# Side-chain substitutions in a minibinder against a STAS/SEC14 domain protein

The binder covers a largely helical surface, bordered by loops and a little strand, on a STAS/SEC14 domain-containing protein from Verrucomicrobiota.

Target sequence: MELHTYYSKNGLLRVSWGNRIDIHSLRRHFELLKANADYDRDLKVITSSDVGEIDIPLTRENMLLIKDWREDALTGYRSITTAFYNLNPIPAAYINYFSEFFDTEKSCLRQFSSEESALAWLMKGQSVY

Starting binder, 74 residues: HMTIKEILEKTDRLHKAALKEFPELAKNDEFEALLIIFIRTSKQYRRGDDPKELRAEAEGLLIALQRVIARARQ

Structure prediction before any mutation:
Amino acid sequence: MELHTYYSKNGLLRVSWGNRIDIHSLRRHFELLKANADYDRDLKVITSSDVGEIDIPLTRENMLLIKDWREDALTGYRSITTAFYNLNPIPAAYINYFSEFFDTEKSCLRQFSSEESALAWLMKGQSVY
Amino acid sequence: HMTIKEILEKTDRLHKAALKEFPELAKNDEFEALLIIFIRTSKQYRRGDDPKELRAEAEGLLIALQRVIARARQ
């Protein structure tokens, strides 16, 4: 249930949401992005598999709220690229909807059937140091 | 196991039937969001996007739509 993160210096942030993402855990995620000056300004985010539920009603009010939180957190970054993998069906449909609202030149969300394909996409074009 | 085409066809029929039975769903935010998802997923399918990557989205769309309709019947 608790949000866990693991950051590598290659700009990869691993996020574990537990079995449910709700409005509170999503807000905390954006607060942590804002608070962490050590994160690469071209951040790559991969979520762990097995999110069983996104418990956020798809209302206009919630979508605008999430958009505001995301945009505020993004001000400190050049880019944030987020990959989900092995999503259960309802979360997968919701992520498709979220990317319609949230993809910008600076930020995009994608989902994949495997961790390997998610990592391949996240690391495409990234210089190996 | 339904194919992605069969899932999308069932979802389309279900959207139309739901509006006929419950016209107030035309103003329901979640029902509208699910229609947007259906249109987007259908476009991805028609342009030949990988069915394996689309399957979870299509299944989730149908399940979520069934839930919205079930709530309308209560």

The binder's third helix lies against target Leu58, Thr59, Tyr94, Tyr97 and Glu100, while its fourth covers target Pro89, Ile90, Ala92 and Gln111. Both reach target Asn96. All complexes here are models, and all binding outcomes are predicted from them rather than measured. Each step makes one substitution in the parent sequence, meaning the best binder so far.

Step 1. Ala33 to Gln versus the parent sequence: predicted to be far weaker. Alanine, in the third helix, nestles against target Leu58 and Tyr97, and the glutamine variant cannot be placed reliably on the target. A longer, polar side chain probably fits poorly between these hydrophobic neighbors. Ala33 stays.

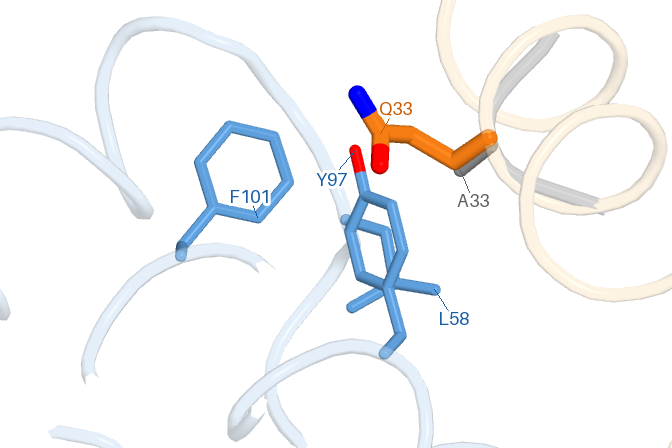
Binder Ala33 (gray) to Gln (orange), overlaid on the parent's pose, with target Leu58, Tyr97 and Phe101 in blue. The close-ups each come from a single predicted structure, whose polar contacts are dashed; the text counts only contacts that most of the models share.

Step 2. Bearing the Asp29 to Thr substitution, the binder is predicted to bind less strongly. Aspartate, early in the third helix, touches Thr59 in a target loop. The variant's binding geometry is uncertain, so its contacts cannot explain the loss. Asp29 is kept.

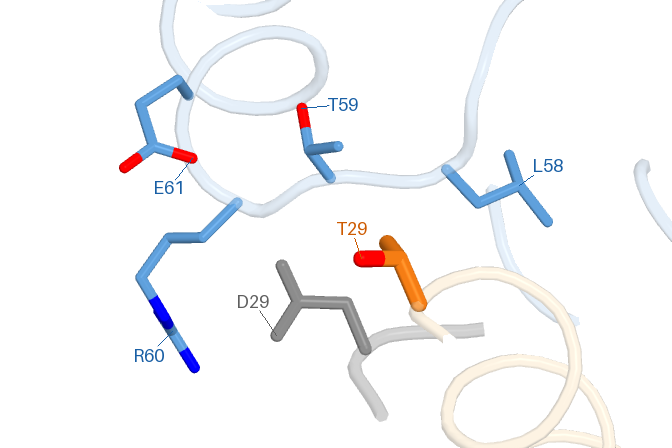
Asp29 to Thr, beside target Leu58, Thr59, Arg60 and Glu61.

Step 3. Due to Glu57 to Ile, the modeled interaction is greatly reinforced. Both side chains reach from the fourth helix to target Ala92, Asn96 and Gln111, but isoleucine gives up glutamate's hydrogen bonds to the latter two. Nonpolar packing probably suits this site better than a charge that must shed water. Elsewhere, binder Gln44 gains a hydrogen bond to target Asn96, and binder Arg67 leaves target Ile90. This variant becomes the parent sequence.

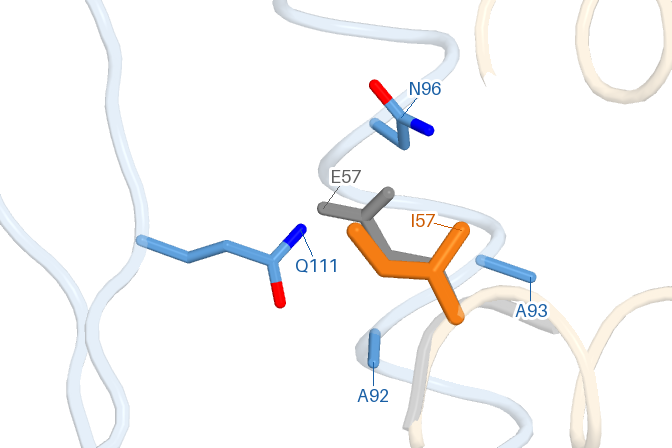
Glu57 to Ile, among target Ala92, Ala93, Asn96 and Gln111.

Step 4. Ile63 to Leu versus the parent sequence: about equivalent in predicted binding. Either isomer rests against target Ile90 from the fourth helix, presumably offering similar hydrophobic surface. Binder Arg67 regains its contact with that residue to no evident benefit, and Ile63 remains.

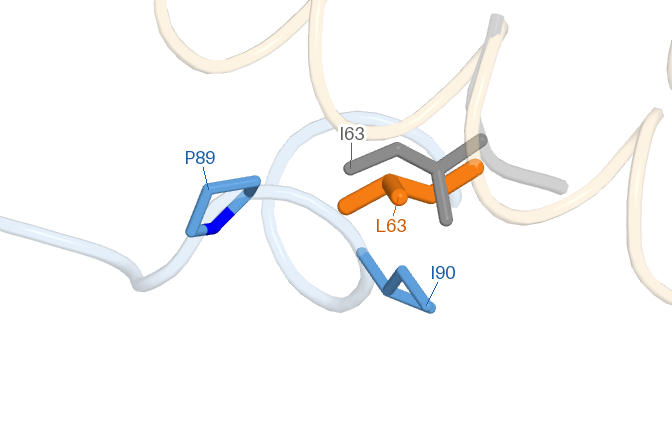
Ile63 to Leu, next to target Pro89 and Ile90.

Step 5. Bearing Ile57 to Phe, the binder is expected to hold the target far less strongly. Isoleucine fits against target Ala92, Asn96 and Gln111, whereas phenylalanine yields no dependable model of the complex. Its rigid ring is probably too large for the site. Ile57 is retained.

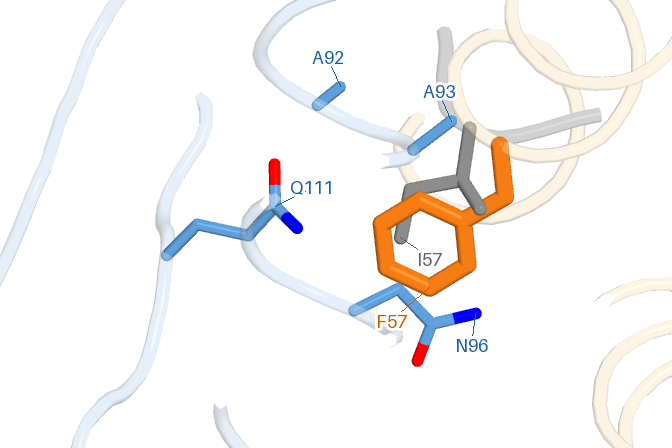
Ile57 to Phe, with target Ala92, Ala93, Asn96 and Gln111.

Step 6. Due to Gly60 to Phe, the predicted interaction is severely undermined. Glycine only grazes target Pro89, Ile90 and Ala93, and the variant has no well-defined placement. The fourth helix may pass too close to the target here to admit a ring. Gly60 stays.

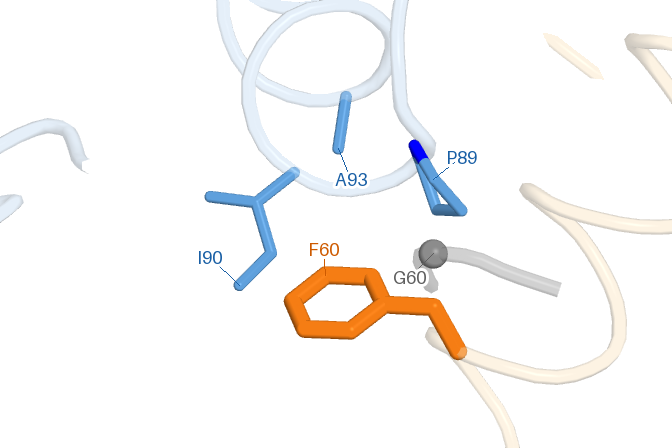
Gly60 to Phe, opposite target Pro89, Ile90 and Ala93.

Step 7. Arg40 to Asp versus the parent sequence: computed to be far weaker. From the third helix, arginine forms a salt bridge with target Glu100 and hydrogen bonds with Asn96 and Ser99. Aspartate still bonds to Asn96 but brings a negative charge near Glu100, likely turning attraction into repulsion. Binder Thr41 also loses its hydrogen bond to target Asn96. Arg40 is kept.

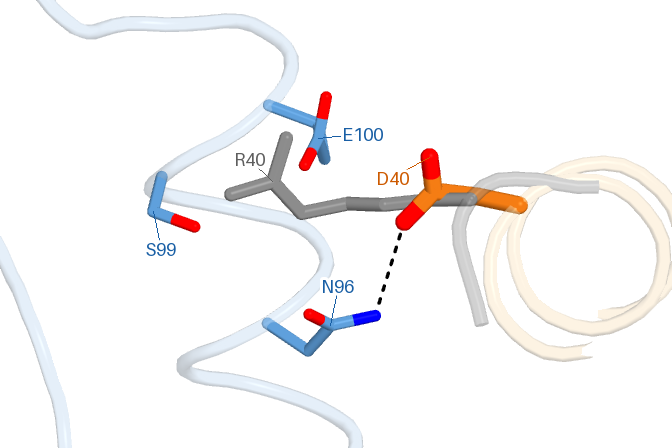
Arg40 to Asp, near target Asn96, Ser99 and Glu100.

Step 8. With Ile57 changed to Asn, the binder is predicted to bind much less strongly. Asparagine still meets target Ala92 and Asn96 and forms a hydrogen bond to Gln111. As with glutamate, polar bonding appears a poor exchange for hydrophobic packing, even from a side chain near isoleucine's size. Ile57 remains.

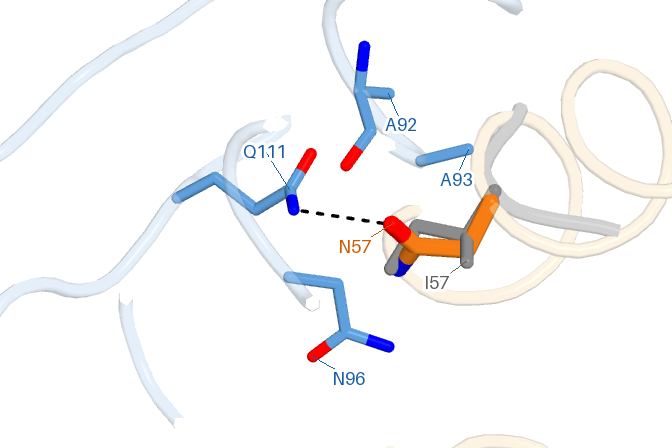
Ile57 to Asn, among target Ala92, Ala93, Asn96 and Gln111.

Step 9. Owing to Gly60 to Trp, the modeled interaction is greatly weakened. Glycine's light contact with target Pro89, Ile90 and Ala93 gives way to an uncertain binding arrangement. The bulky indole plausibly forces the two surfaces apart, and the parent sequence stands.

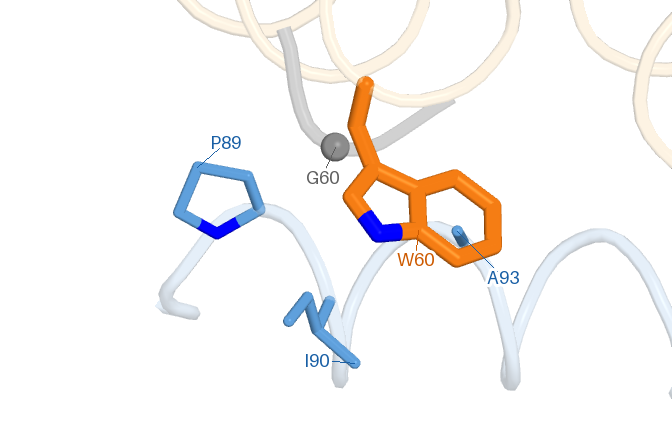
Gly60 to Trp, facing target Pro89, Ile90 and Ala93.

Step 10. Ile57 to Val versus the parent sequence: weaker in the prediction. Valine preserves the contacts with target Ala92 and Asn96 but no longer reaches Gln111, and binder Thr41 loses its hydrogen bond to target Asn96. One carbon shorter, valine seems to have suitable chemistry but to underfill the site. Ile57 is kept.

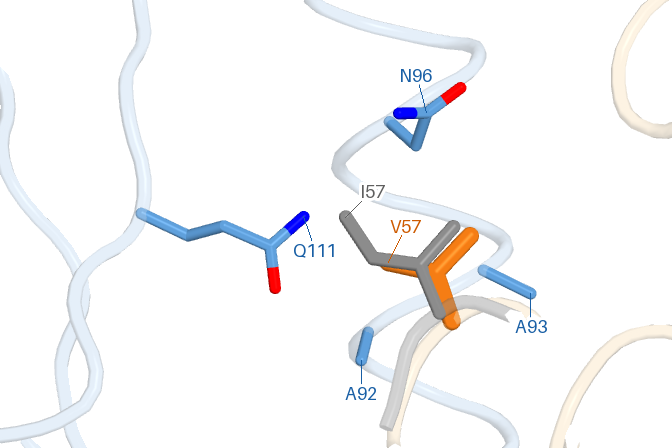
Ile57 to Val, with target Ala92, Ala93, Asn96 and Gln111.

Step 11. Bearing Glu30 to Gly, the binder has far lower predicted affinity. Glutamate only skims target Leu58 and Tyr94 in the parent, and glycine skims Leu58 alone, so direct contacts explain little. Glycine may destabilize the third helix, consistent with binder Arg40 and Thr41 both losing hydrogen bonds to target Asn96. Glu30 stays.

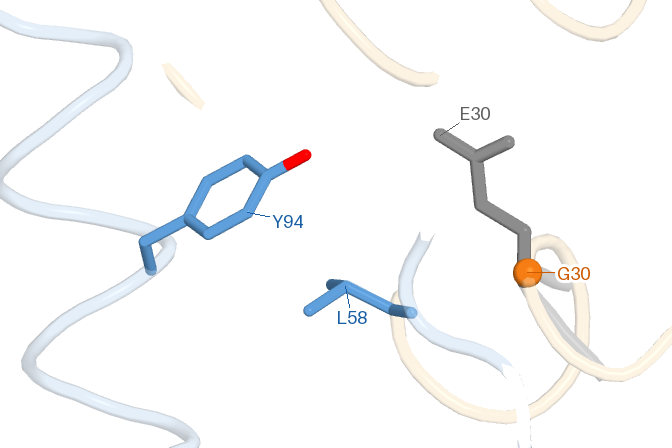
Glu30 to Gly, near target Leu58 and Tyr94.

Step 12. Due to Ala64 to Leu, the computed interaction is reinforced. Alanine makes no consistent contact, whereas leucine extends from the fourth helix to target Tyr94, probably burying more nonpolar surface. Binder Glu30 also settles against target Pro57 and Leu58, and binder Glu53 against target Leu87, although binder Arg40 and Thr41 lose hydrogen bonds to target Asn96. Leu64 joins Ile57 in the parent sequence.

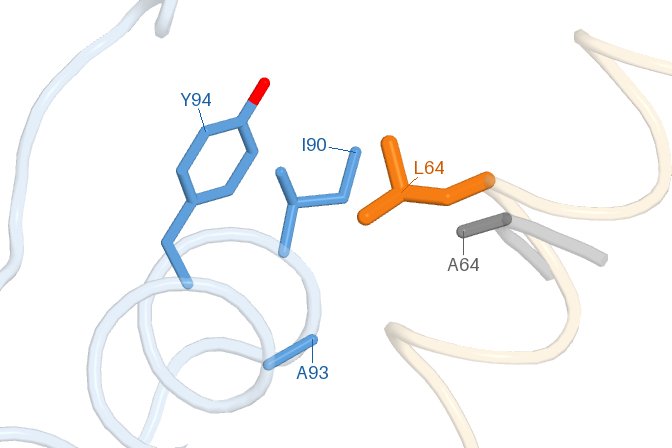
Ala64 to Leu, beside target Ile90, Ala93 and Tyr94.

Step 13. Gly60 to Leu versus the parent sequence: predicted to be much weaker. Where glycine brushes target Pro89, Ile90 and Ala93, leucine leaves the complex without a reliable model. An aliphatic side chain thus fares like the aromatic ones, suggesting that bulk is the difficulty. Gly60 is retained.

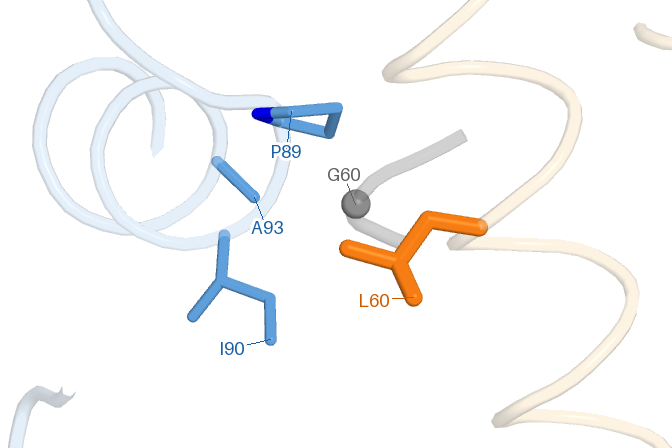
Gly60 to Leu, opposite target Pro89, Ile90 and Ala93.

Step 14. Bearing Leu34 to Met, the binder is expected to bind with essentially unchanged strength. Both side chains make only glancing contact with target Leu58, suggesting that this third-helix position is peripheral. Binder Arg40 loses some packing against target Glu100 at no apparent cost. Leu34 stays.

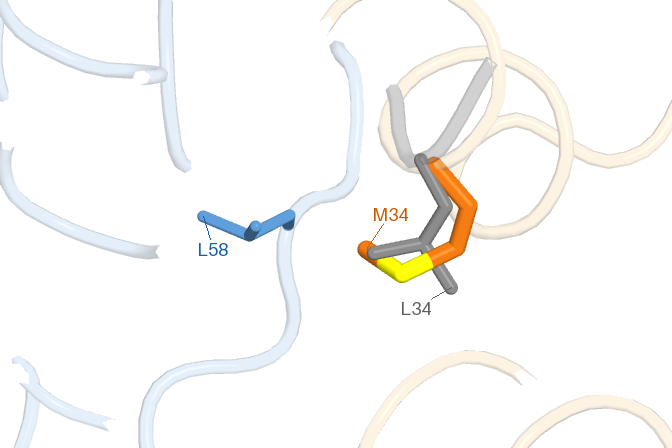
Leu34 to Met, near target Leu58.

Step 15. After Leu61 to Ala, the modeled interaction is largely undisturbed. Either residue in this fourth-helix position scarcely reaches target Ala93, so leucine's bulk probably adds little to the interface. Binder Arg40 gains a hydrogen bond to the backbone of target Asn96, while binder Gln44 loses its bond to that residue. Leu61 is kept.

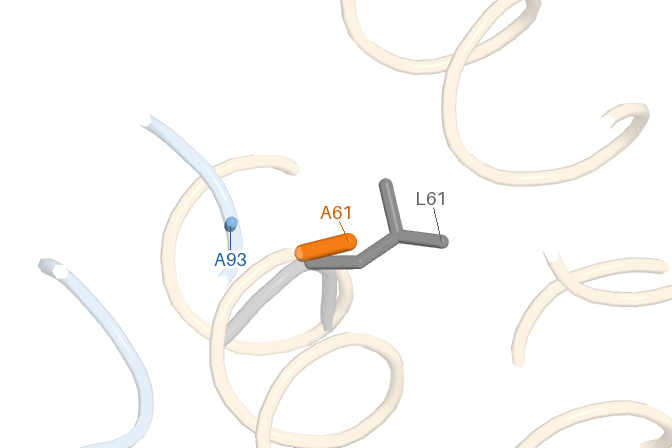
Leu61 to Ala, next to target Ala93.

Step 16. Arg40 to Lys versus the parent sequence: computed to be about equivalent. Lysine preserves the salt bridge with target Glu100 and trades a hydrogen bond to Ser99 for one to the Asn96 backbone. Taken with the aspartate result, this suggests that positive charge matters more than the exact bonding pattern. Arg40 remains.

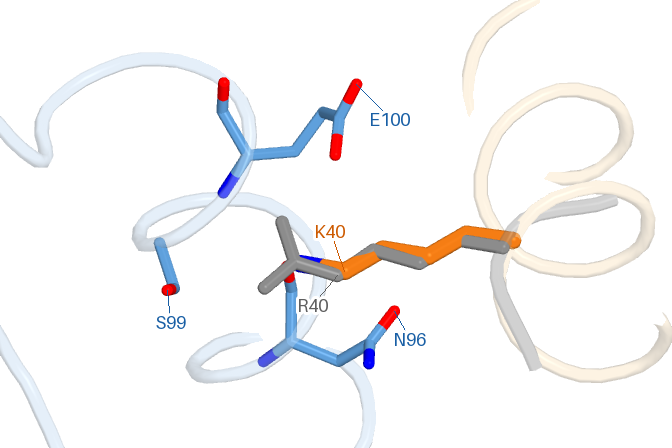
Arg40 to Lys, with target Asn96, Ser99 and Glu100.

Step 17. Bearing Leu34 to Pro, the binder keeps roughly the same predicted affinity. The faint contact with target Leu58 disappears, and binder Glu30 shifts from target Leu58 to Thr59. Binder Ile37 gains contact with target Ala93, and binder Arg40 bonds to the target's Asn96 backbone. Proline usually disrupts helices, and these contacts do not clearly explain its tolerance here. Leu34 is retained.

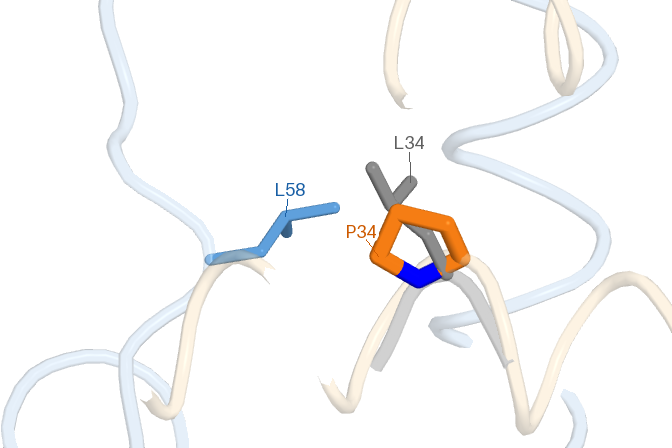
Leu34 to Pro, beside target Leu58.

Step 18. With Ile63 to Val, the predicted interaction is essentially undisturbed. The shorter side chain still meets target Ile90, which apparently suffices, and binder Arg40 gains a hydrogen bond to the backbone of target Asn96. Ile63 stays.

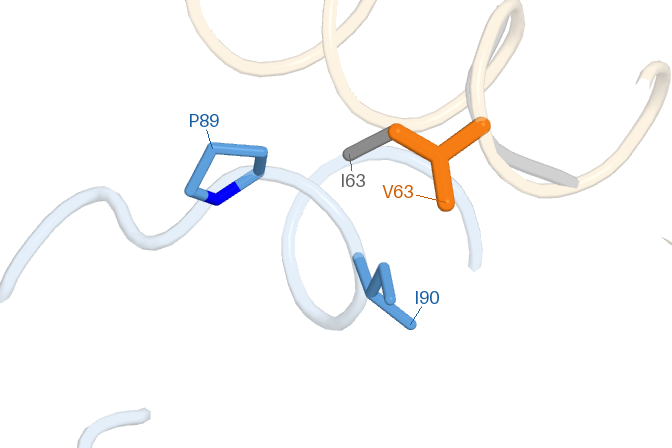
Ile63 to Val, facing target Pro89 and Ile90.

The best design in the series carries Glu57 to Ile and Ala64 to Leu. Its interface is modeled with confidence, and its predicted binding is far better than that of the starting binder.

Final sequence: HMTIKEILEKTDRLHKAALKEFPELAKNDEFEALLIIFIRTSKQYRRGDDPKELRAIAEGLLILLQRVIARARQ

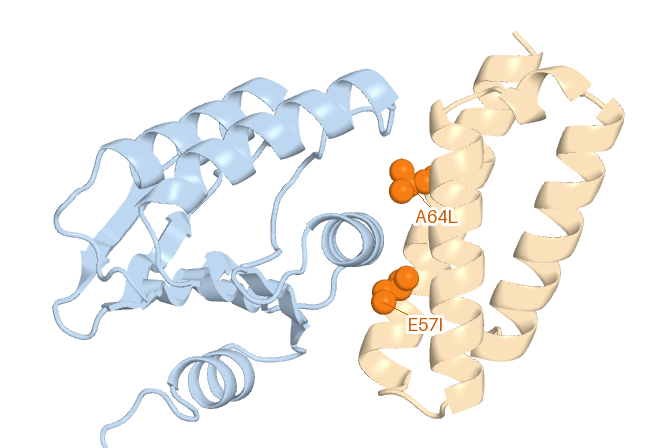
The final complex, with the target pale blue, the binder pale orange, and the substituted Ile57 and Leu64 side chains as orange spheres.

Against this target, the predictions favor nonpolar side chains of well-matched size along the binder's fourth helix. Position 57, against target Ala92 and Asn96, does best with isoleucine; valine is poorer, and glutamate, asparagine and phenylalanine far poorer. Leucine at 64 reaches target Tyr94, while isoleucine, leucine or valine at 63 covers target Ile90. Position 60 favors glycine over every bulky replacement tried.

On the third helix, the predictions favor arginine or lysine at 40 opposite target Glu100, a small alanine at 33 against target Leu58 and Tyr97, and retention of binder Asp29 and Glu30. Binder positions 34 and 61 tolerate the changes tested. The models argue most strongly against bulk at 60, a polar or oversized residue at 57, glutamine at 33, negative charge at 40 and glycine at 30.